Minibinder design against a Desulfobulbaceae hydrogenase maturation protease

The target is a hydrogenase maturation protease from Desulfobulbaceae, or possibly one domain of it. Its site is a mostly hydrophobic helical surface bordered by loops that carry prolines and acidic residues. All structures and binding effects here are computed estimates, and none has been tested by experiment.

Target sequence: MLARIICIGNPFIAADAAGPMVYGILAGCPLPASVNLVDGGLAGLRLLPLFEGCNQVIVVDAVEGFRADPGVIILDPATMPSAPVDYGHQAGLAYLLQAIPHILDPPVPEVVVVGIEGPATVPVCRQAARLCLDLVGSENGCPCRPESVSAG

Starting binder, 67 residues: MKTYEEMTRLERAKAYALEEFRSAKTAEELADKEFAYMELLSAILDKADIREVMKEAAEELEEEAKQ

The two are predicted to dock like this:
């Protein structure tokens, strides 16, 4: 059973750096062999192979318009506003994610988005990283860098 | 006769795209969906094949609209 966490974003642009920051946090954690962490970069169409050979995919990305206040949210790709051509990334990513499960060779993974709304601060990104681990069934509180806190 | 599991990735992509094309309400929306399909095909196929596959889908859509 393989889960894949794909972090998306442009680390050069502050508003789009949440995914890269979460990647950095998770890369510093010991991850189960059943969890594969990937830096997806800005890989729109190149995401397709990353959905094969796994049962679960978590996509981590900066989002806008889903929360009134900064924070982390779990989104179902099927419910996200989408557009077939969107230079702003979010709606175009949603469109691709909505298409991918209809195209992939079986088995088709379950896909969720862990979205970060607002500033990609260390506490918020650490919360997102913990949520990713909870979603893939990791029962540990990843001991992230200084001041990381286990769920308990 | 073919189930989802028996279809090739290309056959699935075409089926999905045709549903998207049928849902378009304007020429601009259709063009956007055709572009998205072309981008998806570029992840699956060589460039020479993309042009032919796009033409096939357009012809099927036109035939379905006639009946």
């Amino acid at each position: 059973m393989l889960a894949r966490i794909i972090c998306i974003g442009n680390p050069f642009i502050a508003a789009d750096a949440a995914g890269p920051m979460v990647y950095g946090i998770l890369a510093g954690c010991p991850l189960p062999a059943s969890v594969n962490l990937v830096d997806g970069g800005l890989a729109g169409l190149r995401l397709l192979p990353l959905f094969e050979g796994c049962n679960q995919v978590i996509v981590v990305d900066a989002v806008e318009g889903f929360r009134a206040d900064p924070g982390v949210i779990i989104l179902d790709p099927a419910t996200m506003p989408s557009a077939p051509v969107d230079y702003g990334h979010q709606a175009g990513l949603a469109y691709l994610l909505q298409a991918i499960p209809h195209i992939l060779d079986p088995p088709v993974p379950e896909v969720v988005v862990v979205g970060i709304e607002g500033p990609a601060t260390v506490p918020v990104c650490r919360q997102a990283a913990r949520l990713c681990l909870d979603l893939v069934g990791s029962e540990n509180g990843c001991p992230c860098r200084p001041e990381s806190v286990s769920a308990g | 006769m073919k189930t989802y599991e028996e279809m090739t990735r290309l056959e699935r992509a075409k089926a999905y795209a045709l549903e998207e094309f049928r849902s378009a309400k304007t020429a601009e929306e259709l063009a956007d969906k055709e572009f998205a399909y072309m981008e998806l095909l570029s992840a699956i196929l060589d460039k020479a094949d993309i042009r032919e596959v796009m033409k096939e889908a357009a012809e099927e859509l036109e035939e379905e609209a006639k009946q």

On the target, Leu45, Leu48 and the stretch from Tyr95 to Ile103 form much of the helical surface, with Glu52 and Asp105 in the adjoining loops. The binder meets them with an N-terminal loop and two helices. Each candidate is made from and compared with the current lead, which is initially the starting design.

Candidate 1. R9H replaces an arginine in binder helix 1 that forms salt bridges with target Glu52 and Asp105 and rests against Ile103. The predicted effect on binding is negative. The complex cannot be modeled reliably, so the new contacts are unknown. Histidine is shorter and mostly uncharged, and probably cannot pair with both acids.

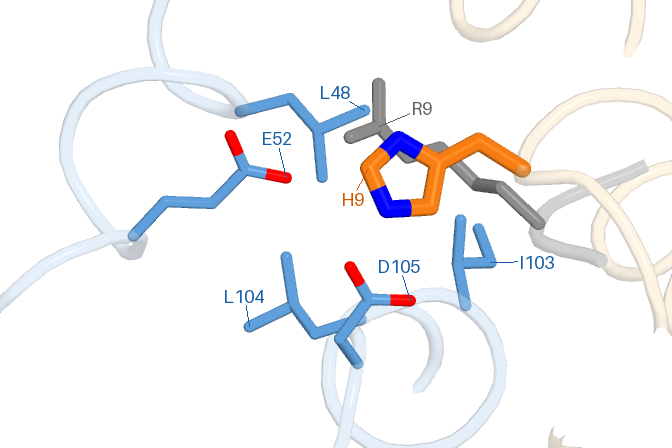
R9H near target Glu52, Ile103 and Asp105, with the old side chain gray, the new one orange and target residues blue. These views use one predicted model apiece and draw its polar contacts as dashes; the text goes by what most predictions agree on, which may be fewer bonds.

Candidate 2. L40K changes a leucine in binder helix 2 that touches target Ile103. Think of it as a large downgrade to predicted binding. No dependable bound arrangement emerges. A likely cause is the cost of pulling a charged amine out of water and into hydrophobic surroundings.

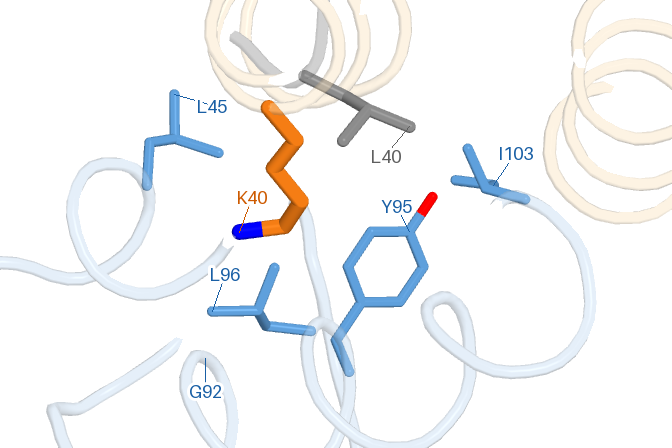
L40K among target Leu45, Tyr95, Leu96 and Ile103.

Candidate 3. R9E reverses the charge of binder Arg9, the partner of target Glu52 and Asp105. Adding it to the binder is expected to make binding much weaker. The variant's placement is uncertain, but glutamate would presumably repel the very carboxylates that arginine attracts.

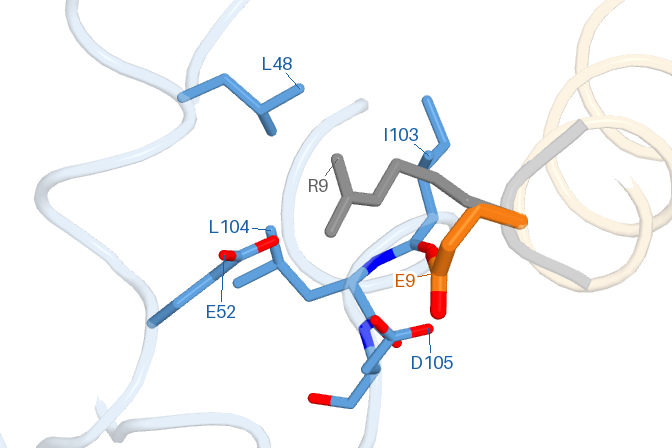
R9E laid onto the earlier design's pose, beside target Glu52, Ile103 and Asp105.

Candidate 4. E20V replaces a glutamate in binder helix 1 that lies against target Tyr95 and hydrogen bonds to it. Our calculations indicate that E20V strongly favors complex formation, and this candidate becomes the current lead. Valine has no lasting contact with the target, but the interface shifts around it. Binder Tyr4 gains contact with target Pro101, binder Tyr16 with target Ile103, and the backbone of binder Tyr37 hydrogen bonds to target Tyr95, while binder Arg9, Arg12 and Ala13 give up some contacts. Removing a charge from the edge of a hydrophobic surface may be worth more than the lost hydrogen bond.

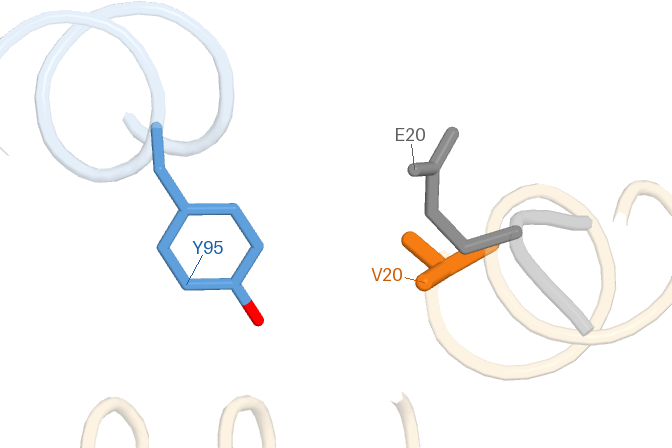
E20V next to target Tyr95.

Candidate 5. Y16H alters a tyrosine in binder helix 1 that covers target Ala99, His102 and Ile103. With Y16H in place, modeled binding is much weaker than for the current lead. Histidine touches the same residues, and binder Leu40 even gains target Ala99, so the contacts do not explain the drop. The smaller, more polar ring may bury this patch less effectively.

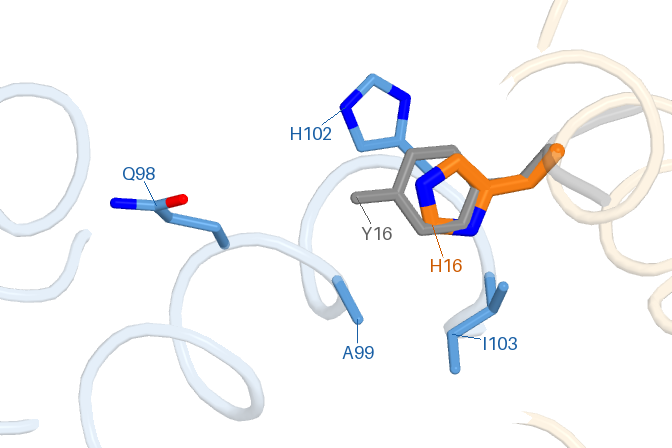
Y16H facing target Ala99, His102 and Ile103.

Candidate 6. Y16M puts a flexible, nonpolar chain in place of the same binder ring over target Ala99, His102 and Ile103. The predicted call is that it reduces binding. Methionine keeps those neighbors, although binder Ile44 loses touch with target Ile103. The penalty is milder than with histidine, suggesting that hydrophobic character recovers part of what the broad tyrosine ring supplies.

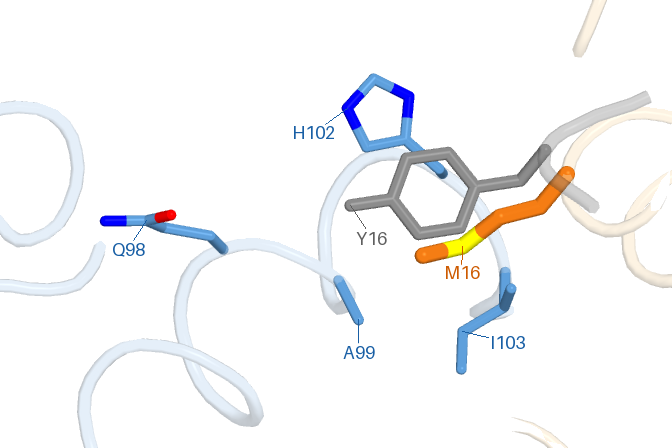
Y16M with target Gln98, Ala99, His102 and Ile103.

Candidate 7. R12K changes an arginine in binder helix 1 that leans on target Ile103 and forms a salt bridge with Asp105. Its computed effect on binding is negative. Lysine preserves both interactions. Some contacts appear elsewhere, but binder Leu40 parts from target Tyr95 and Leu96. Charge alone seems insufficient here, and arginine's longer reach and flat guanidinium group may seat the binder better.

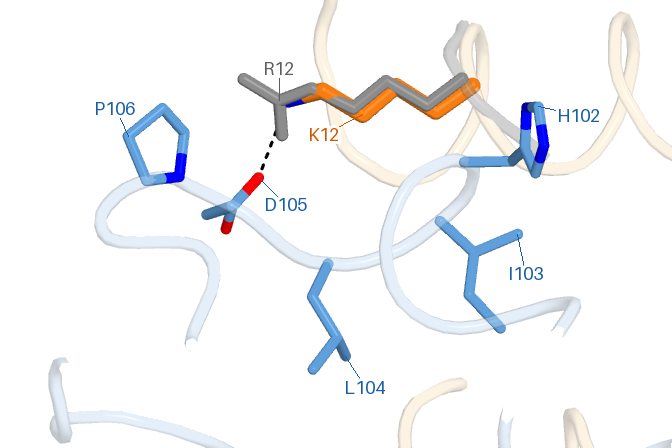
R12K beside target Ile103 and Asp105.

Candidate 8. E5S shortens a glutamate in the binder's N-terminal loop that sits against target Pro106. Think of it as a roughly neutral mutation for predicted binding, and it is not carried forward. Serine only grazes the proline, and binder Asp32 comes near the like-charged target Asp86. The original contact probably contributes little.

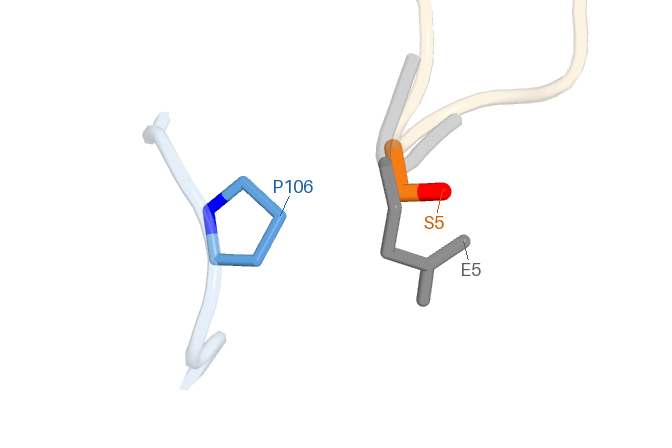
E5S next to target Pro106.

Candidate 9. Y4L replaces a binder loop tyrosine that hydrogen bonds to the target backbone at Pro101, Ile103 and Leu104, while nestling among Pro101, His102, Pro106 and Val108. Adding Y4L is expected to make binding weaker. Leucine merely brushes target Pro101 and Pro106, and binder Arg12 trades its contact with target Ile103 for a hydrogen bond to the Leu104 backbone. The loss likely reflects both the missing hydroxyl and the missing ring.

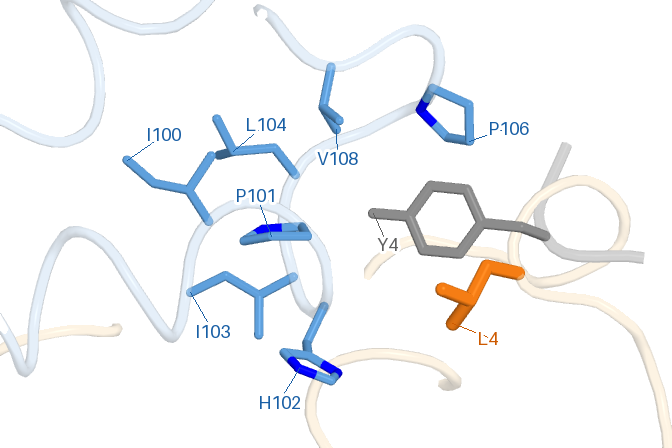
Y4L among target Pro101, His102, Leu104, Pro106 and Val108.

Candidate 10. R12V puts a short, branched side chain where binder Arg12 meets target Ile103 and Asp105. Our calculations indicate that it strongly disfavors complex formation. They yield no trustworthy structure from which to read contacts. Valine cannot form the salt bridge that lysine retains, and it suits helices less well, either of which could explain the larger penalty.

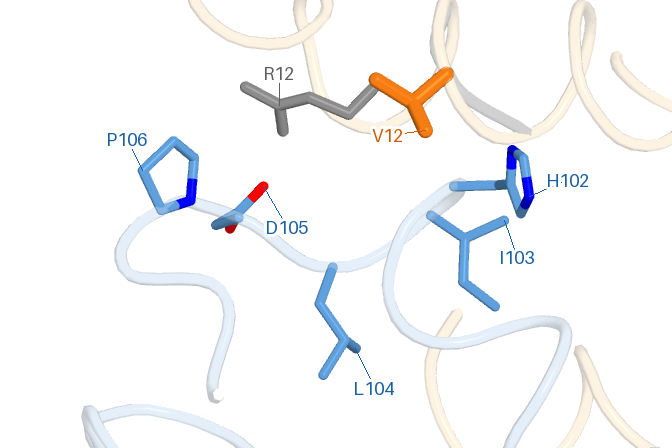
R12V laid onto the earlier design's pose, near target Ile103, Asp105 and Pro106.

Candidate 11. R9N substitutes a small, neutral amide for the binder arginine that bridges target Glu52 and Asp105. With R9N in place, predicted binding is much weaker than for the current lead. Asparagine just skims target Ile103 and Asp105, and both salt bridges disappear. Target Tyr95 gains binder Val20 and Lys33 as partners but loses binder Leu40. Together with R9H and R9E, this suggests that the position needs a long, positively charged side chain.

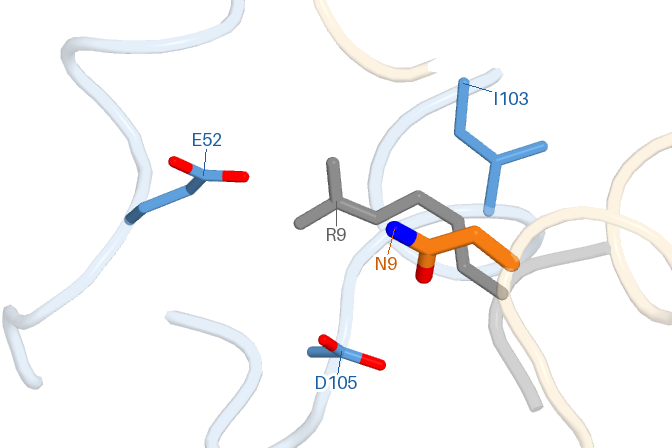
R9N facing target Glu52, Ile103 and Asp105.

Candidate 12. A43F enlarges an alanine in binder helix 2 that touches target Leu48. The predicted call is that it does little to binding, so the current lead stands. Phenylalanine spreads over target Leu45, Arg46, Leu48 and Pro49. Binder Glu39 also gains target Leu45, while binder Leu40 loses target Leu96. The added surface may be offset by a poorer fit nearby.

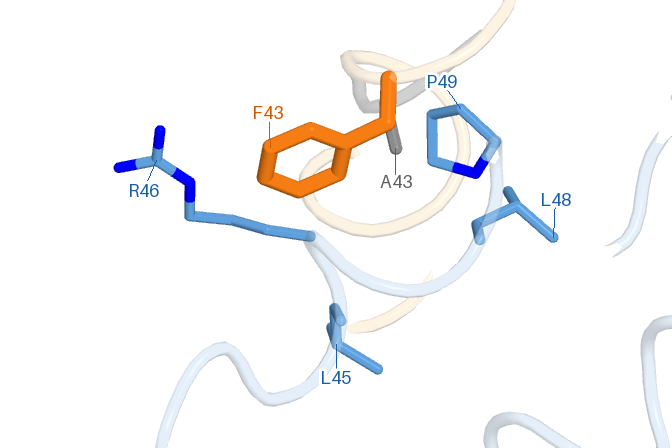
A43F with target Leu45, Arg46, Leu48 and Pro49.

Candidate 13. A13W places tryptophan at an alanine in binder helix 1 that is only in glancing contact with target Ile103. The modeled effect on binding is strongly negative. The binder has no well-defined position on the target. There is probably too little room for an indole without displacing the target or disturbing the binder's own helices.

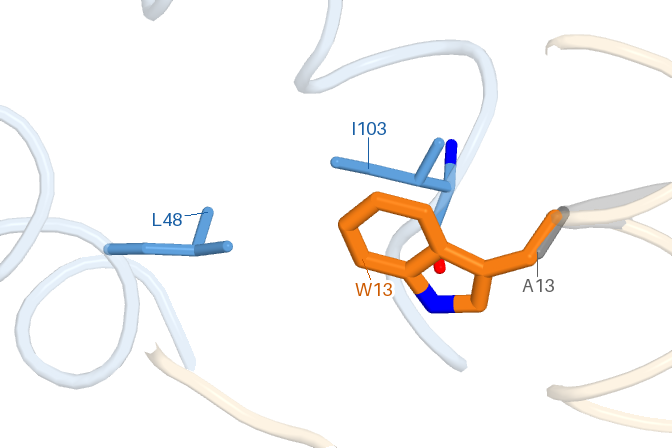
A13W near target Leu48 and Ile103.

Candidate 14. L40Y changes binder Leu40, which in the current lead contacts target Leu45, Leu48, Tyr95, Leu96 and Ile103. Think of it as a major downgrade to computed binding. The model is too uncertain to assign new contacts. Since lysine also fares badly, this hydrophobic spot appears to prefer a compact, nonpolar side chain to a longer one with a polar tip.

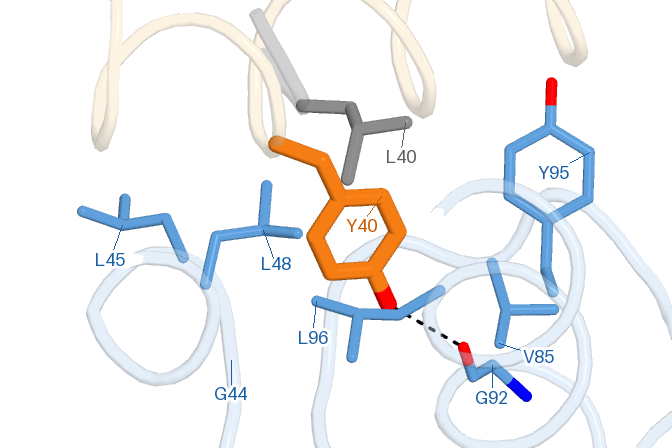
L40Y among target Leu45, Leu48, Tyr95 and Leu96.

Candidate 15. I44Y replaces an isoleucine in binder helix 2 that rests on target Leu48 and Ile103. Adding I44Y is expected to make binding tighter, and it joins E20V in the current lead. Tyrosine keeps both contacts, extends to target Glu52 and Leu104, and hydrogen bonds to the target backbone at Ile103 and Asp105. Binder Ala43 loses target Leu48. The gain plausibly comes from a ring that preserves hydrophobic packing while delivering its hydroxyl to backbone partners.

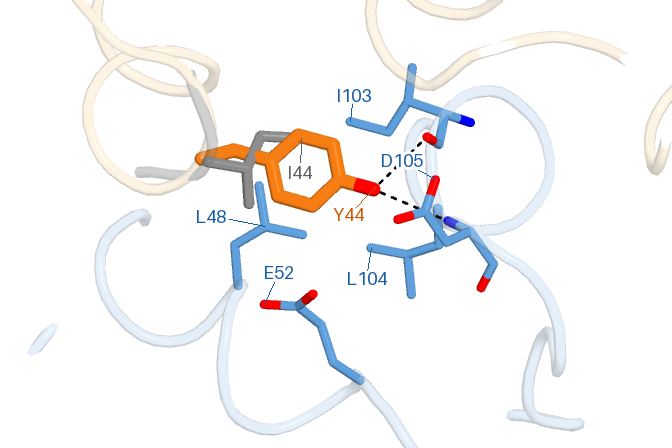
I44Y with target Leu48, Glu52, Ile103, Leu104 and Asp105.

Candidate 16. V20Q changes binder Val20, which makes no persistent contact with the target. Our calculations indicate that V20Q favors complex formation, and this candidate becomes the current lead. Glutamine hydrogen bonds to target Tyr95, as the original glutamate does. A neutral amide likely recovers that bond without the cost of a charge, which would also explain why valine outperforms glutamate.

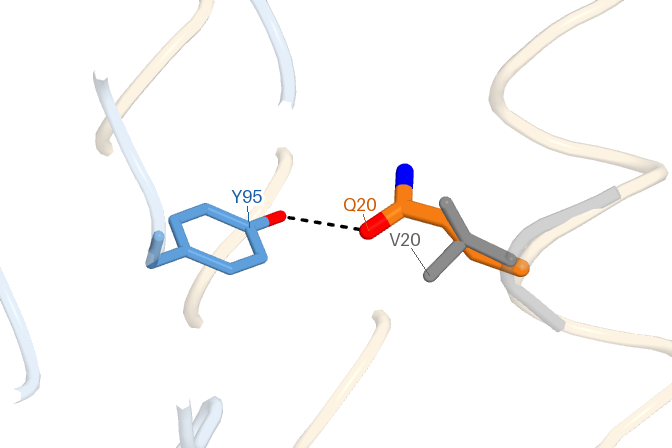
V20Q next to target Tyr95.

Candidate 17. Y16S puts serine in place of the binder tyrosine lying across target Ala99, His102 and Ile103. With Y16S in place, predicted binding is much weaker than for the current lead. No reliable complex is obtained. Serine keeps a hydroxyl but presumably leaves the patch uncovered, consistent with the need for hydrophobic bulk suggested by histidine and methionine.

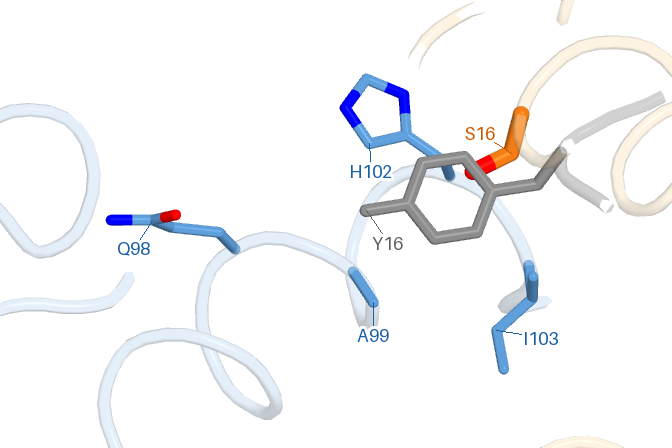
Y16S facing target Ala99, His102 and Ile103.

The best design overall is candidate 16, which is E20Q+I44Y relative to the start, with position 20 reached by way of valine. It is predicted to bind far better than the starting design, and its interface is modeled with confidence.

Final sequence: MKTYEEMTRLERAKAYALEQFRSAKTAEELADKEFAYMELLSAYLDKADIREVMKEAAEELEEEAKQ

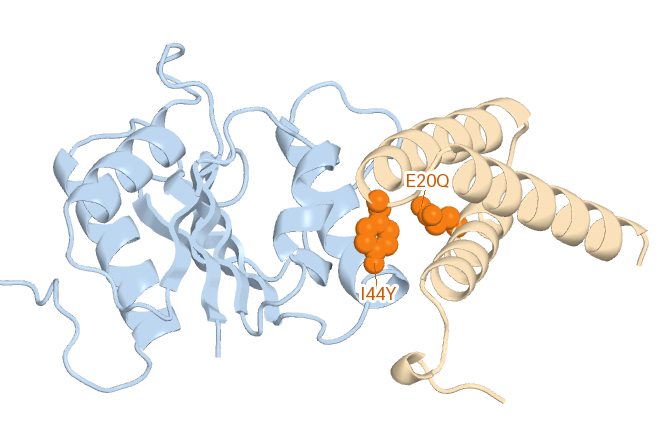
The whole final complex, with the target pale blue, the binder pale orange and the E20Q+I44Y side chains as orange spheres.

The predictions favor a binder that covers the target's hydrophobic surface and satisfies the polar groups at its rim. The covering comes from a leucine at binder position 40, against target Leu45, Leu48 and Tyr95, and a tyrosine at binder position 16, over target Ala99, His102 and Ile103. Tyrosines at binder positions 4 and 44 combine packing with hydrogen bonds to the target backbone between Pro101 and Asp105. Binder Arg9 pairs with target Glu52 and Asp105, and binder Arg12 with the latter, where even lysine falls short. At binder position 20, the preference is for a neutral hydrogen bonding partner for target Tyr95.

The predictions disfavor a negative charge at binder position 9 or 20, shorter replacements for either arginine, and the loss of tyrosine at 4 or 16. They also argue against tryptophan at 13 and lysine or tyrosine at 40. Binder positions 5 and 43 tolerate the mutations tried, but touching more of the target does not by itself improve predicted binding.